# Fitting an antibody to an acidic patch on a Leptospira protein

The starting design is an antibody Fv that sits across the helices and loops of a DNA-binding helix-turn-helix protein from Leptospira. All structures and binding outcomes here come from computation, and none has been measured in an experiment.

The target, possibly a single domain: MDITALEKKLVHIIKEERIYLDEDIRLPDVSEELGISVHQLSFFLNNHLGMNFNNYINRFRVEEAKSMLINDPSRSVVSVGIAVGFNSNSSFYKAFLKETGMSPKQFRETQTKVIHFQSSPSPTTDVPSETKLSL

The starting design: VH: EVQLVQSGAEVKKPGESLKISCKGSGYTSRFFYIGWVRQMPGEGLEWLGIISHLSGRTKYSPSFQGQVTISVDKSINTAYLHWSSLKASDTAMYFCARKDIGRRKAGQSTNGFDPWGQGTLVTVSS VL: EIQMTQSPSTLSASVGDRVTITCRASQSIGALSAWYQQKPGKAPKLLIYKTSNLQSGVPSRFSASGSGTEFTLTISGLQPDDFATYYCQQRQFETWAFGQGTKVEIK

A model of the two together, with the target as the first chain:
Amino acid sequence: MDITALEKKLVHIIKEERIYLDEDIRLPDVSEELGISVHQLSFFLNNHLGMNFNNYINRFRVEEAKSMLINDPSRSVVSVGIAVGFNSNSSFYKAFLKETGMSPKQFRETQTKVIHFQSSPSPTTDVPSETKLSL
Amino acid sequence: EVQLVQSGAEVKKPGESLKISCKGSGYTSRFFYIGWVRQMPGEGLEWLGIISHLSGRTKYSPSFQGQVTISVDKSINTAYLHWSSLKASDTAMYFCARKDIGRRKAGQSTNGFDPWGQGTLVTVSS
Amino acid sequence: EIQMTQSPSTLSASVGDRVTITCRASQSIGALSAWYQQKPGKAPKLLIYKTSNLQSGVPSRFSASGSGTEFTLTISGLQPDDFATYYCQQRQFETWAFGQGTKVEIK
């Protein structure tokens, strides 16, 4: 089994087909497409990527959820979790906390503060503080 | 172009078995589900369950769990809905429909079913 | 399981009218999965996905919006071809629900 070729094919399937958006995608679906056994794919994920299938998929789901939370502020946190493929609200919150260190609600609030420039009376140098341009 | 063609109408008696089919064509990706939907005479749409075309993994509506079996033969691109013992209350129109797994960011449509099969009328009477 | 309730069950309207159909969810959702049109003897047809996105080939007189528990489908300038039954659909995690349908009758 060519590990480099397998990783490249897996990343292609994940990113081009965006299979992580479906809540019902499972390890056998991906192993079948790769032409390998479930055991071979599980071994690759654990030993070469250091995570199980659910954690691997959830990383991509959380990345898309971060974007969705910021770009659609009227959308509920529950709806974001559904849209990016989580099976339950609790699994969404758990994965989001694991990946970002905060809840989806906290993340949205923090990013809103980071995006806003605070209006304050500044010297004519008008150099934004870290709190105004926080990255 | 993806198309779904269902097997013809069936007239059956209570207690008989039945397997109806949904044959697909024009697939460009192997990552999709086939869903089954029931419509009783004069009534609305009811979701029965879905099956992964690739792996054969199923999810059933709680209301229909244990009443029907969904299966797939991917070698002929065909999904099936199967009753081991029909009841008069199974009289309905049955549709299959495709749900894609994952889409490119532009033009996403992962939340709806498209396309649909033409439907199979199942009549169960003494 | 999430439940979707449509209103009205039936409506009558004239060609050219603005028609609004409402779908209410039993709990808050962020996006309605789909709206379908079904004509007698035919399979449902996808009109709208993800609350407000018009499916390819659907006339621009169809629009949709909503948030939380209330979602609407609007037909601006009703045409004879729009005589049909309309269904909303929602997926909530592992469950699926259709609204009971709204029959639009041309007056």

Binder residues carry H: for the heavy chain or L: for the light chain, and target residues have no prefix. Numbering is sequential along each chain.

The site is rich in acidic residues, and the antibody meets them with positive charge. H:R30 forms a salt bridge with E33, H:R57 with D29, H:K74 with E32, H:K99 with D22, H:R104 with E16 and L:R91 with E23. Among these charges lies a hydrophobic patch of I13, I19 and I25, covered by H:F31 with help from H:I101.

## CDR-H2 and the light-chain loops

For the H:L54H variant, the predicted strength of binding shrinks. The leucine in CDR-H2 rests against the helical residues E32 and E33, and with histidine the model finds no reliable pose. A nonpolar side chain may better suit the carbon stems of these glutamates.

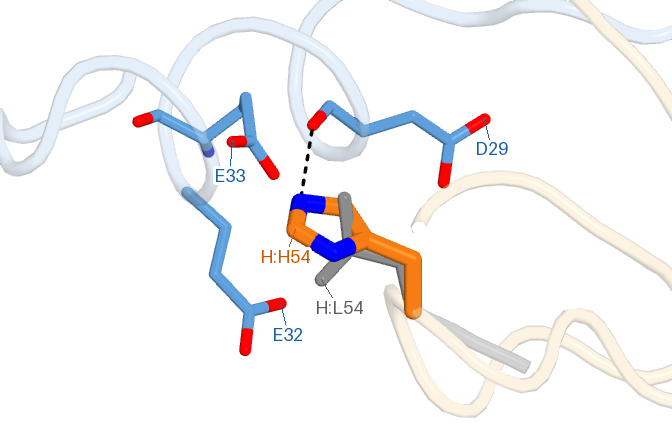
H:L54H beside D29, E32 and E33, with the old side chain in gray, the new one in orange and target residues in blue. Dashes in these pictures mark polar contacts in a single prediction; the text follows the consensus of the predictions, so the two can differ.

Next is L:G30K, and predicted affinity worsens. This CDR-L1 glycine has no lasting contact with the target, and the lysine variant cannot be placed with confidence, so contacts do not explain the loss.

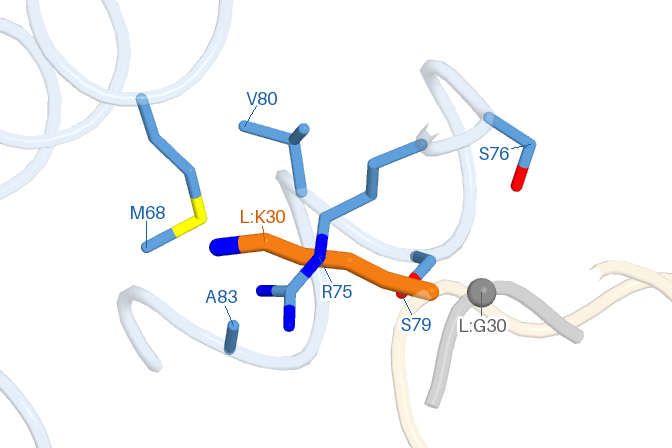
L:G30K laid onto the parent's pose, near M68, R75, S79 and A83.

By the model's reckoning, H:S55R is a weaker binder than the parent sequence, the best design so far. The serine tucks against P28 and D29 and hydrogen bonds to D29. Arginine leaves the pose uncertain, perhaps because its bulk outweighs its favorable charge.

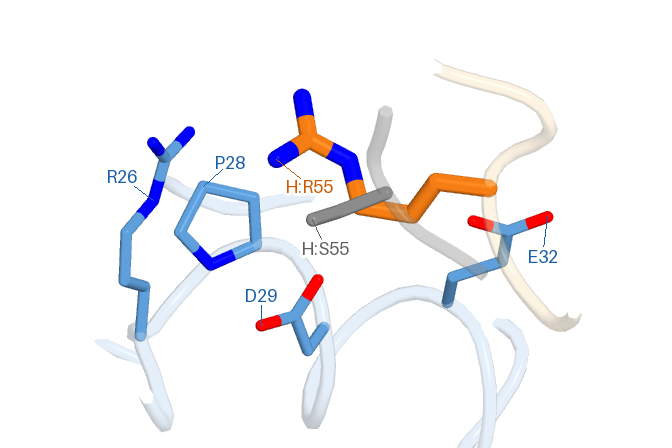
H:S55R with R26, P28, D29 and E32.

Carrying L:R91F, the binder is expected to attach less firmly. The CDR-L3 arginine lies against E23 and pairs with its charge. Phenylalanine cannot form that salt bridge, a likely reason why no convincing pose emerges.

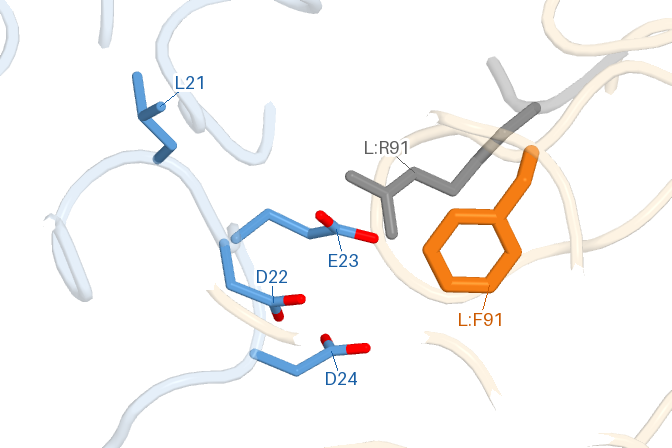
L:R91F overlaid on the parent's pose, beside L21, D22, E23 and D24.

With H:L54N, modelled binding strength falls. Asparagine replaces the leucine that leans on E32 and E33, and the binder's placement becomes unclear. Histidine and asparagine are both polar, which strengthens the case for a nonpolar residue here.

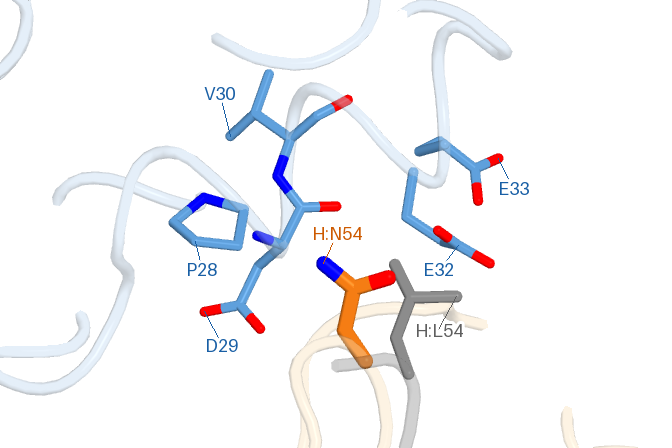
H:L54N laid onto the parent's pose, near D29, E32 and E33.

The next mutation is L:R91K, and predicted affinity improves. Lysine keeps arginine's packing and salt bridge at E23 and also pairs with D24. Its compact charged tip may fit better between these neighboring acids. Elsewhere, H:F31 gains contact with E17 and L:E94 with D24, while H:I101 leaves I19. This variant becomes the parent sequence.

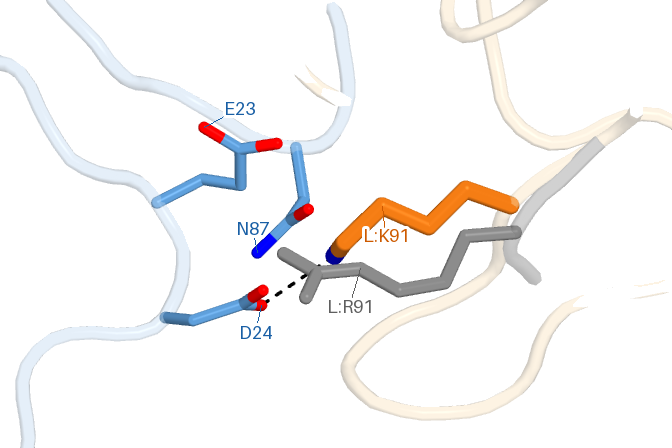
L:R91K with E23, D24 and N87, the old binder laid onto the new pose.

The model rates the combination of H:S52G, L:K91N and L:W96V a far weaker binder than the parent sequence. In the parent, H:S52 hydrogen bonds to D29, L:K91 pairs with E23 and D24, and L:W96 just grazes D24. The variant has no dependable pose. Losing the charge and the hydroxyl plausibly hurts, but the effects cannot be separated.

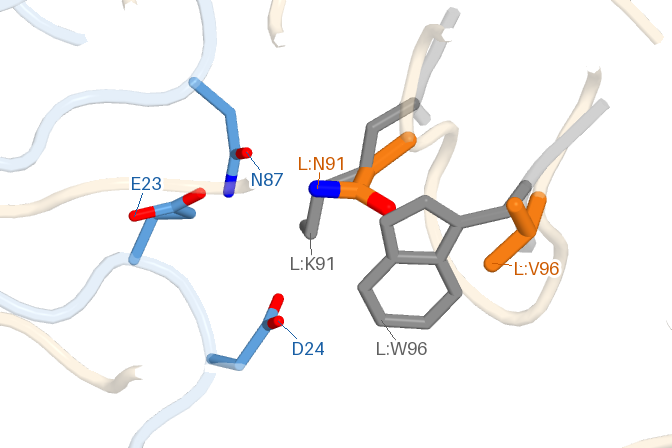
L:K91N and L:W96V overlaid on the parent's pose, near E23, D24 and N87.

## The isoleucine patch and the acidic loop

With H:F31H, the binder is predicted to hold on about as firmly. The CDR-H1 phenylalanine touches I13, E17, I19, I25, D29 and E33. Histidine keeps only I25 and D29, and nearby H:S29 loses a hydrogen bond to E17. A new hydrogen bond from the histidine to D22 may compensate. The parent sequence keeps phenylalanine.

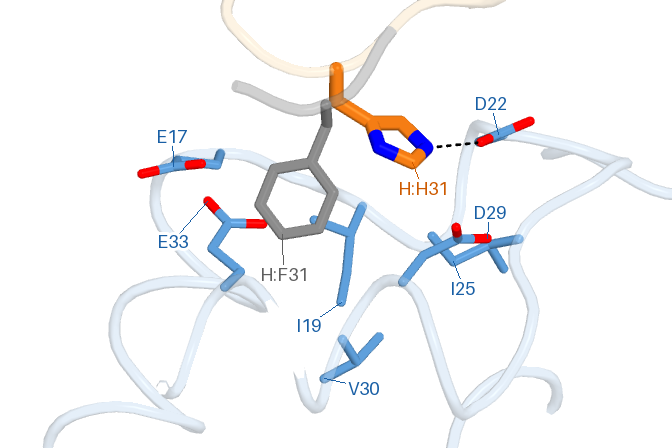
H:F31H among E17, I19, D22, I25, D29 and E33.

For the H:K99R variant, computed binding strength grows. The CDR-H3 lysine pairs with D22 and D24, whereas arginine reaches E23 as well, probably because its broad guanidinium group can span more of this acidic loop. H:A106 also gains contact with E64, while H:Y33 stops packing against D24. The mutation is carried forward.

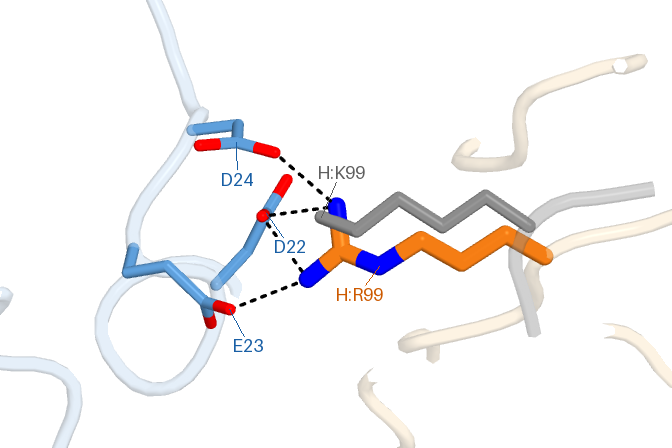
H:K99R beside D22, E23 and D24.

## The heavy-chain loops along the helices

H:L54P, H:Q108E and L:F93N come together, and predicted affinity improves. Proline sits against D29 and E33, where leucine met E32 and E33, and keeps the position nonpolar. H:Q108 has no stable partner, but glutamate there forms a salt bridge with R75 and rests on A83. L:F93N gives up the contact with N87.

Around them, H:I101 gains a backbone hydrogen bond with D22, H:F31 loses I25 and D29, and H:K74 releases E32. The R75 pairing is an appealing explanation, though no variant isolates it. All three mutations enter the parent sequence.

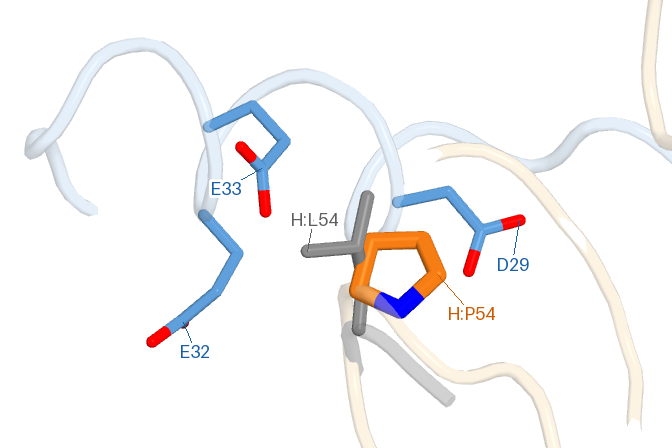
H:L54P with D29, E32 and E33.

By the model's estimate, the variant with H:S55K, H:R99Y and H:R104Q binds more weakly than the parent sequence. H:K55 stays against P28 and D29 and adds a salt bridge to E32. However, H:Y99 only brushes D22, losing arginine's hold on the acidic loop, and H:Q104 trades salt bridges with E16 and E17 for a faint touch on R18. The lost charge pairs seem to outweigh the new one.

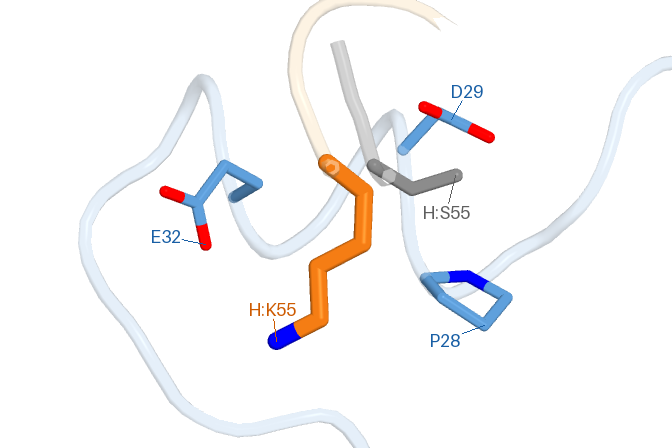
H:S55K beside P28, D29 and E32.

Carrying H:F31N, H:Y33F and H:E108T, the binder is expected to attach far less firmly. H:N31 hydrogen bonds to E17 and still touches E33, but leaves I13 and I19. Without tyrosine's hydroxyl, H:F33 loses the hydrogen bonds to D22 and the D24 backbone and simply rests on D24. H:T108 lets go of R75 and A83, and H:R30 also parts from E33. Any of these losses could contribute.

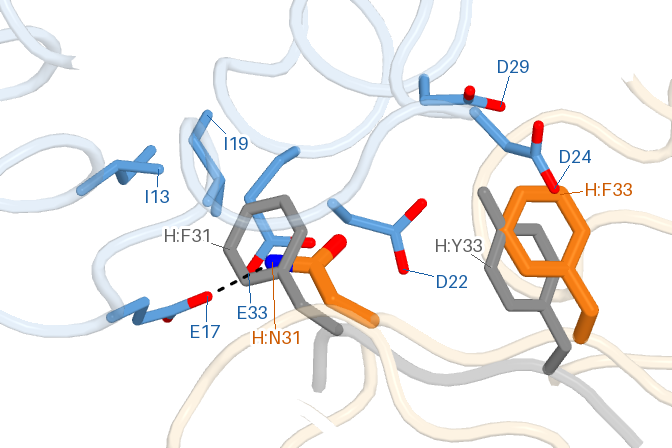
H:F31N and H:Y33F with I13, E17, I19, D22, D24 and E33.

For the variant combining H:F31V, H:S55R and H:R99T, predicted binding strength drops sharply. It replaces the ring on I13 and I19, the serine at D29 and the arginine on the acidic loop. No trustworthy pose remains to show which matters most, although H:S55R alone is unfavorable in the starting design.

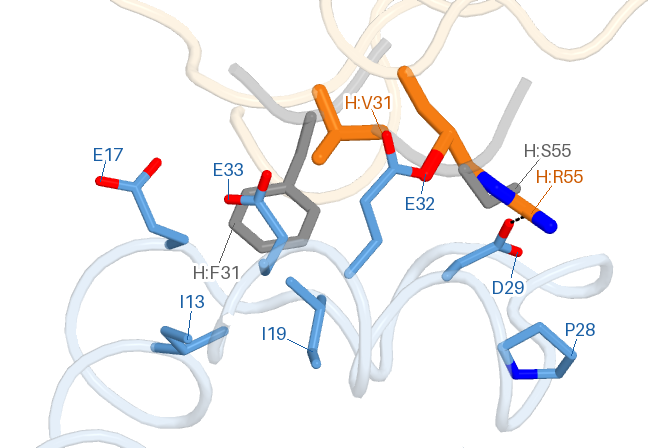
H:F31V and H:S55R near I13, I19, P28, D29 and E33.

## CDR-H3 and CDR-H1, from E16 to D24

Next is H:R104P, and predicted affinity is roughly maintained. Arginine forms salt bridges with E16 and E17, while proline merely skims E16, E17 and R18. Those bridges apparently add little net benefit, perhaps because water serves the same charges nearly as well. The parent sequence keeps arginine.

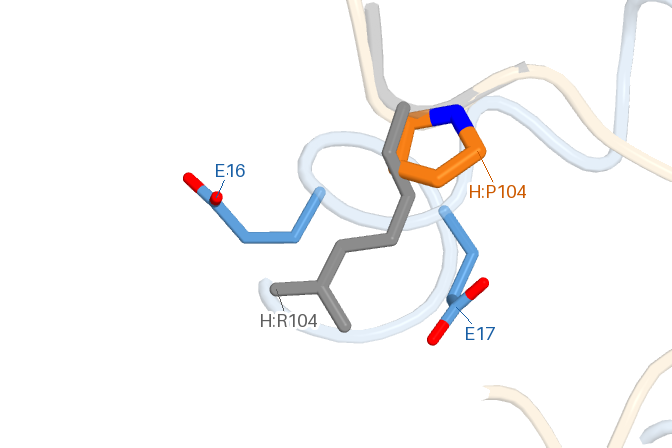
H:R104P beside E16 and E17.

In the model, H:Y33P is a far weaker binder than the parent sequence. Tyrosine lies against D22 and hydrogen bonds to it and to the D24 backbone, whereas proline makes no persistent contact. H:S52 also loses its hydrogen bond to D29 and H:I101 its packing against I19, suggesting a disturbance that spreads to neighboring loops.

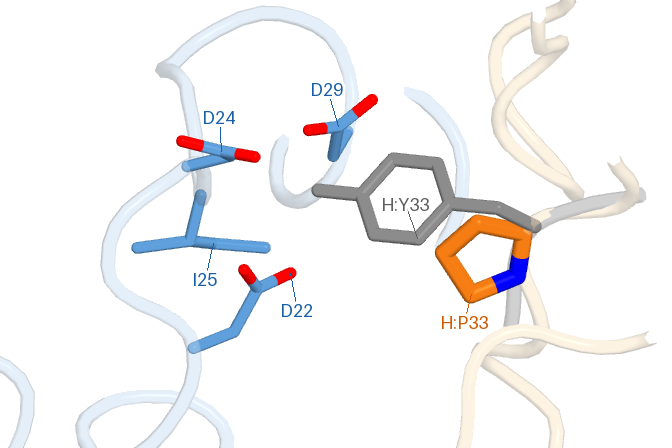
H:Y33P with D22, D24, I25 and D29.

With H:R99N, the binder is predicted to attach less firmly. The short, neutral asparagine has no regular partner on the target, so the salt bridges to D22, E23 and D24 disappear. This single mutation supports the idea that the position needs both reach and positive charge.

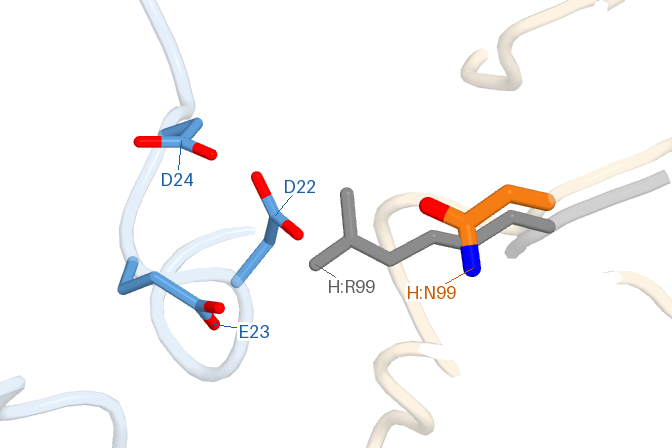
H:R99N beside D22, E23 and D24.

## The whole interface

The best design carries H:L54P, H:K99R, H:Q108E, L:R91K and L:F93N. Its interface is confidently modelled, and it is predicted to bind far better than the start.

Its sequence: VH: EVQLVQSGAEVKKPGESLKISCKGSGYTSRFFYIGWVRQMPGEGLEWLGIISHPSGRTKYSPSFQGQVTISVDKSINTAYLHWSSLKASDTAMYFCARRDIGRRKAGESTNGFDPWGQGTLVTVSS VL: EIQMTQSPSTLSASVGDRVTITCRASQSIGALSAWYQQKPGKAPKLLIYKTSNLQSGVPSRFSASGSGTEFTLTISGLQPDDFATYYCQQKQNETWAFGQGTKVEIK

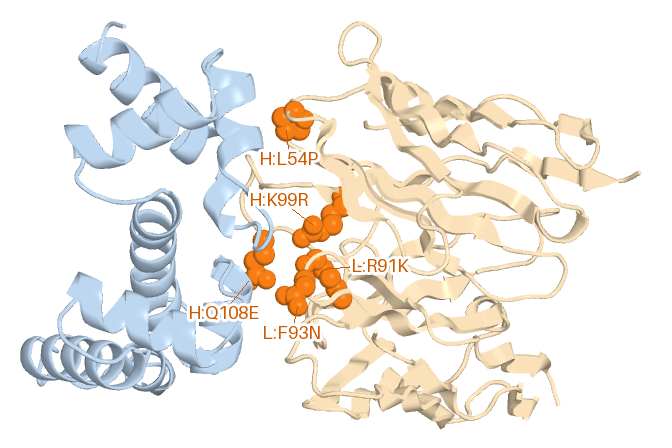
The final complex, with the target in pale blue, the binder in pale orange and side chains that differ from the start as orange spheres.

Above all, the predictions favor a well-fitted grip on the acidic loop of D22, E23 and D24: arginine at H:99, lysine at L:91 and a hydrogen-bonding tyrosine at H:33. Along the helix from P28 to E33, they favor a nonpolar residue at H:54 and a small serine at H:55. At H:31, either phenylalanine or histidine serves. Glutamate at H:108, facing R75, looks useful, though the evidence comes only from combined mutations.

The predictions argue against neutral residues at H:99 or L:91, proline at H:33 and polar replacements at H:54. They also discourage adding positive charge merely because the site is acidic. Arginine at H:55 and lysine at L:30 both lower predicted affinity, and H:104 can lose its charge with little effect. Positive charge appears most valuable where it reaches the acidic loop.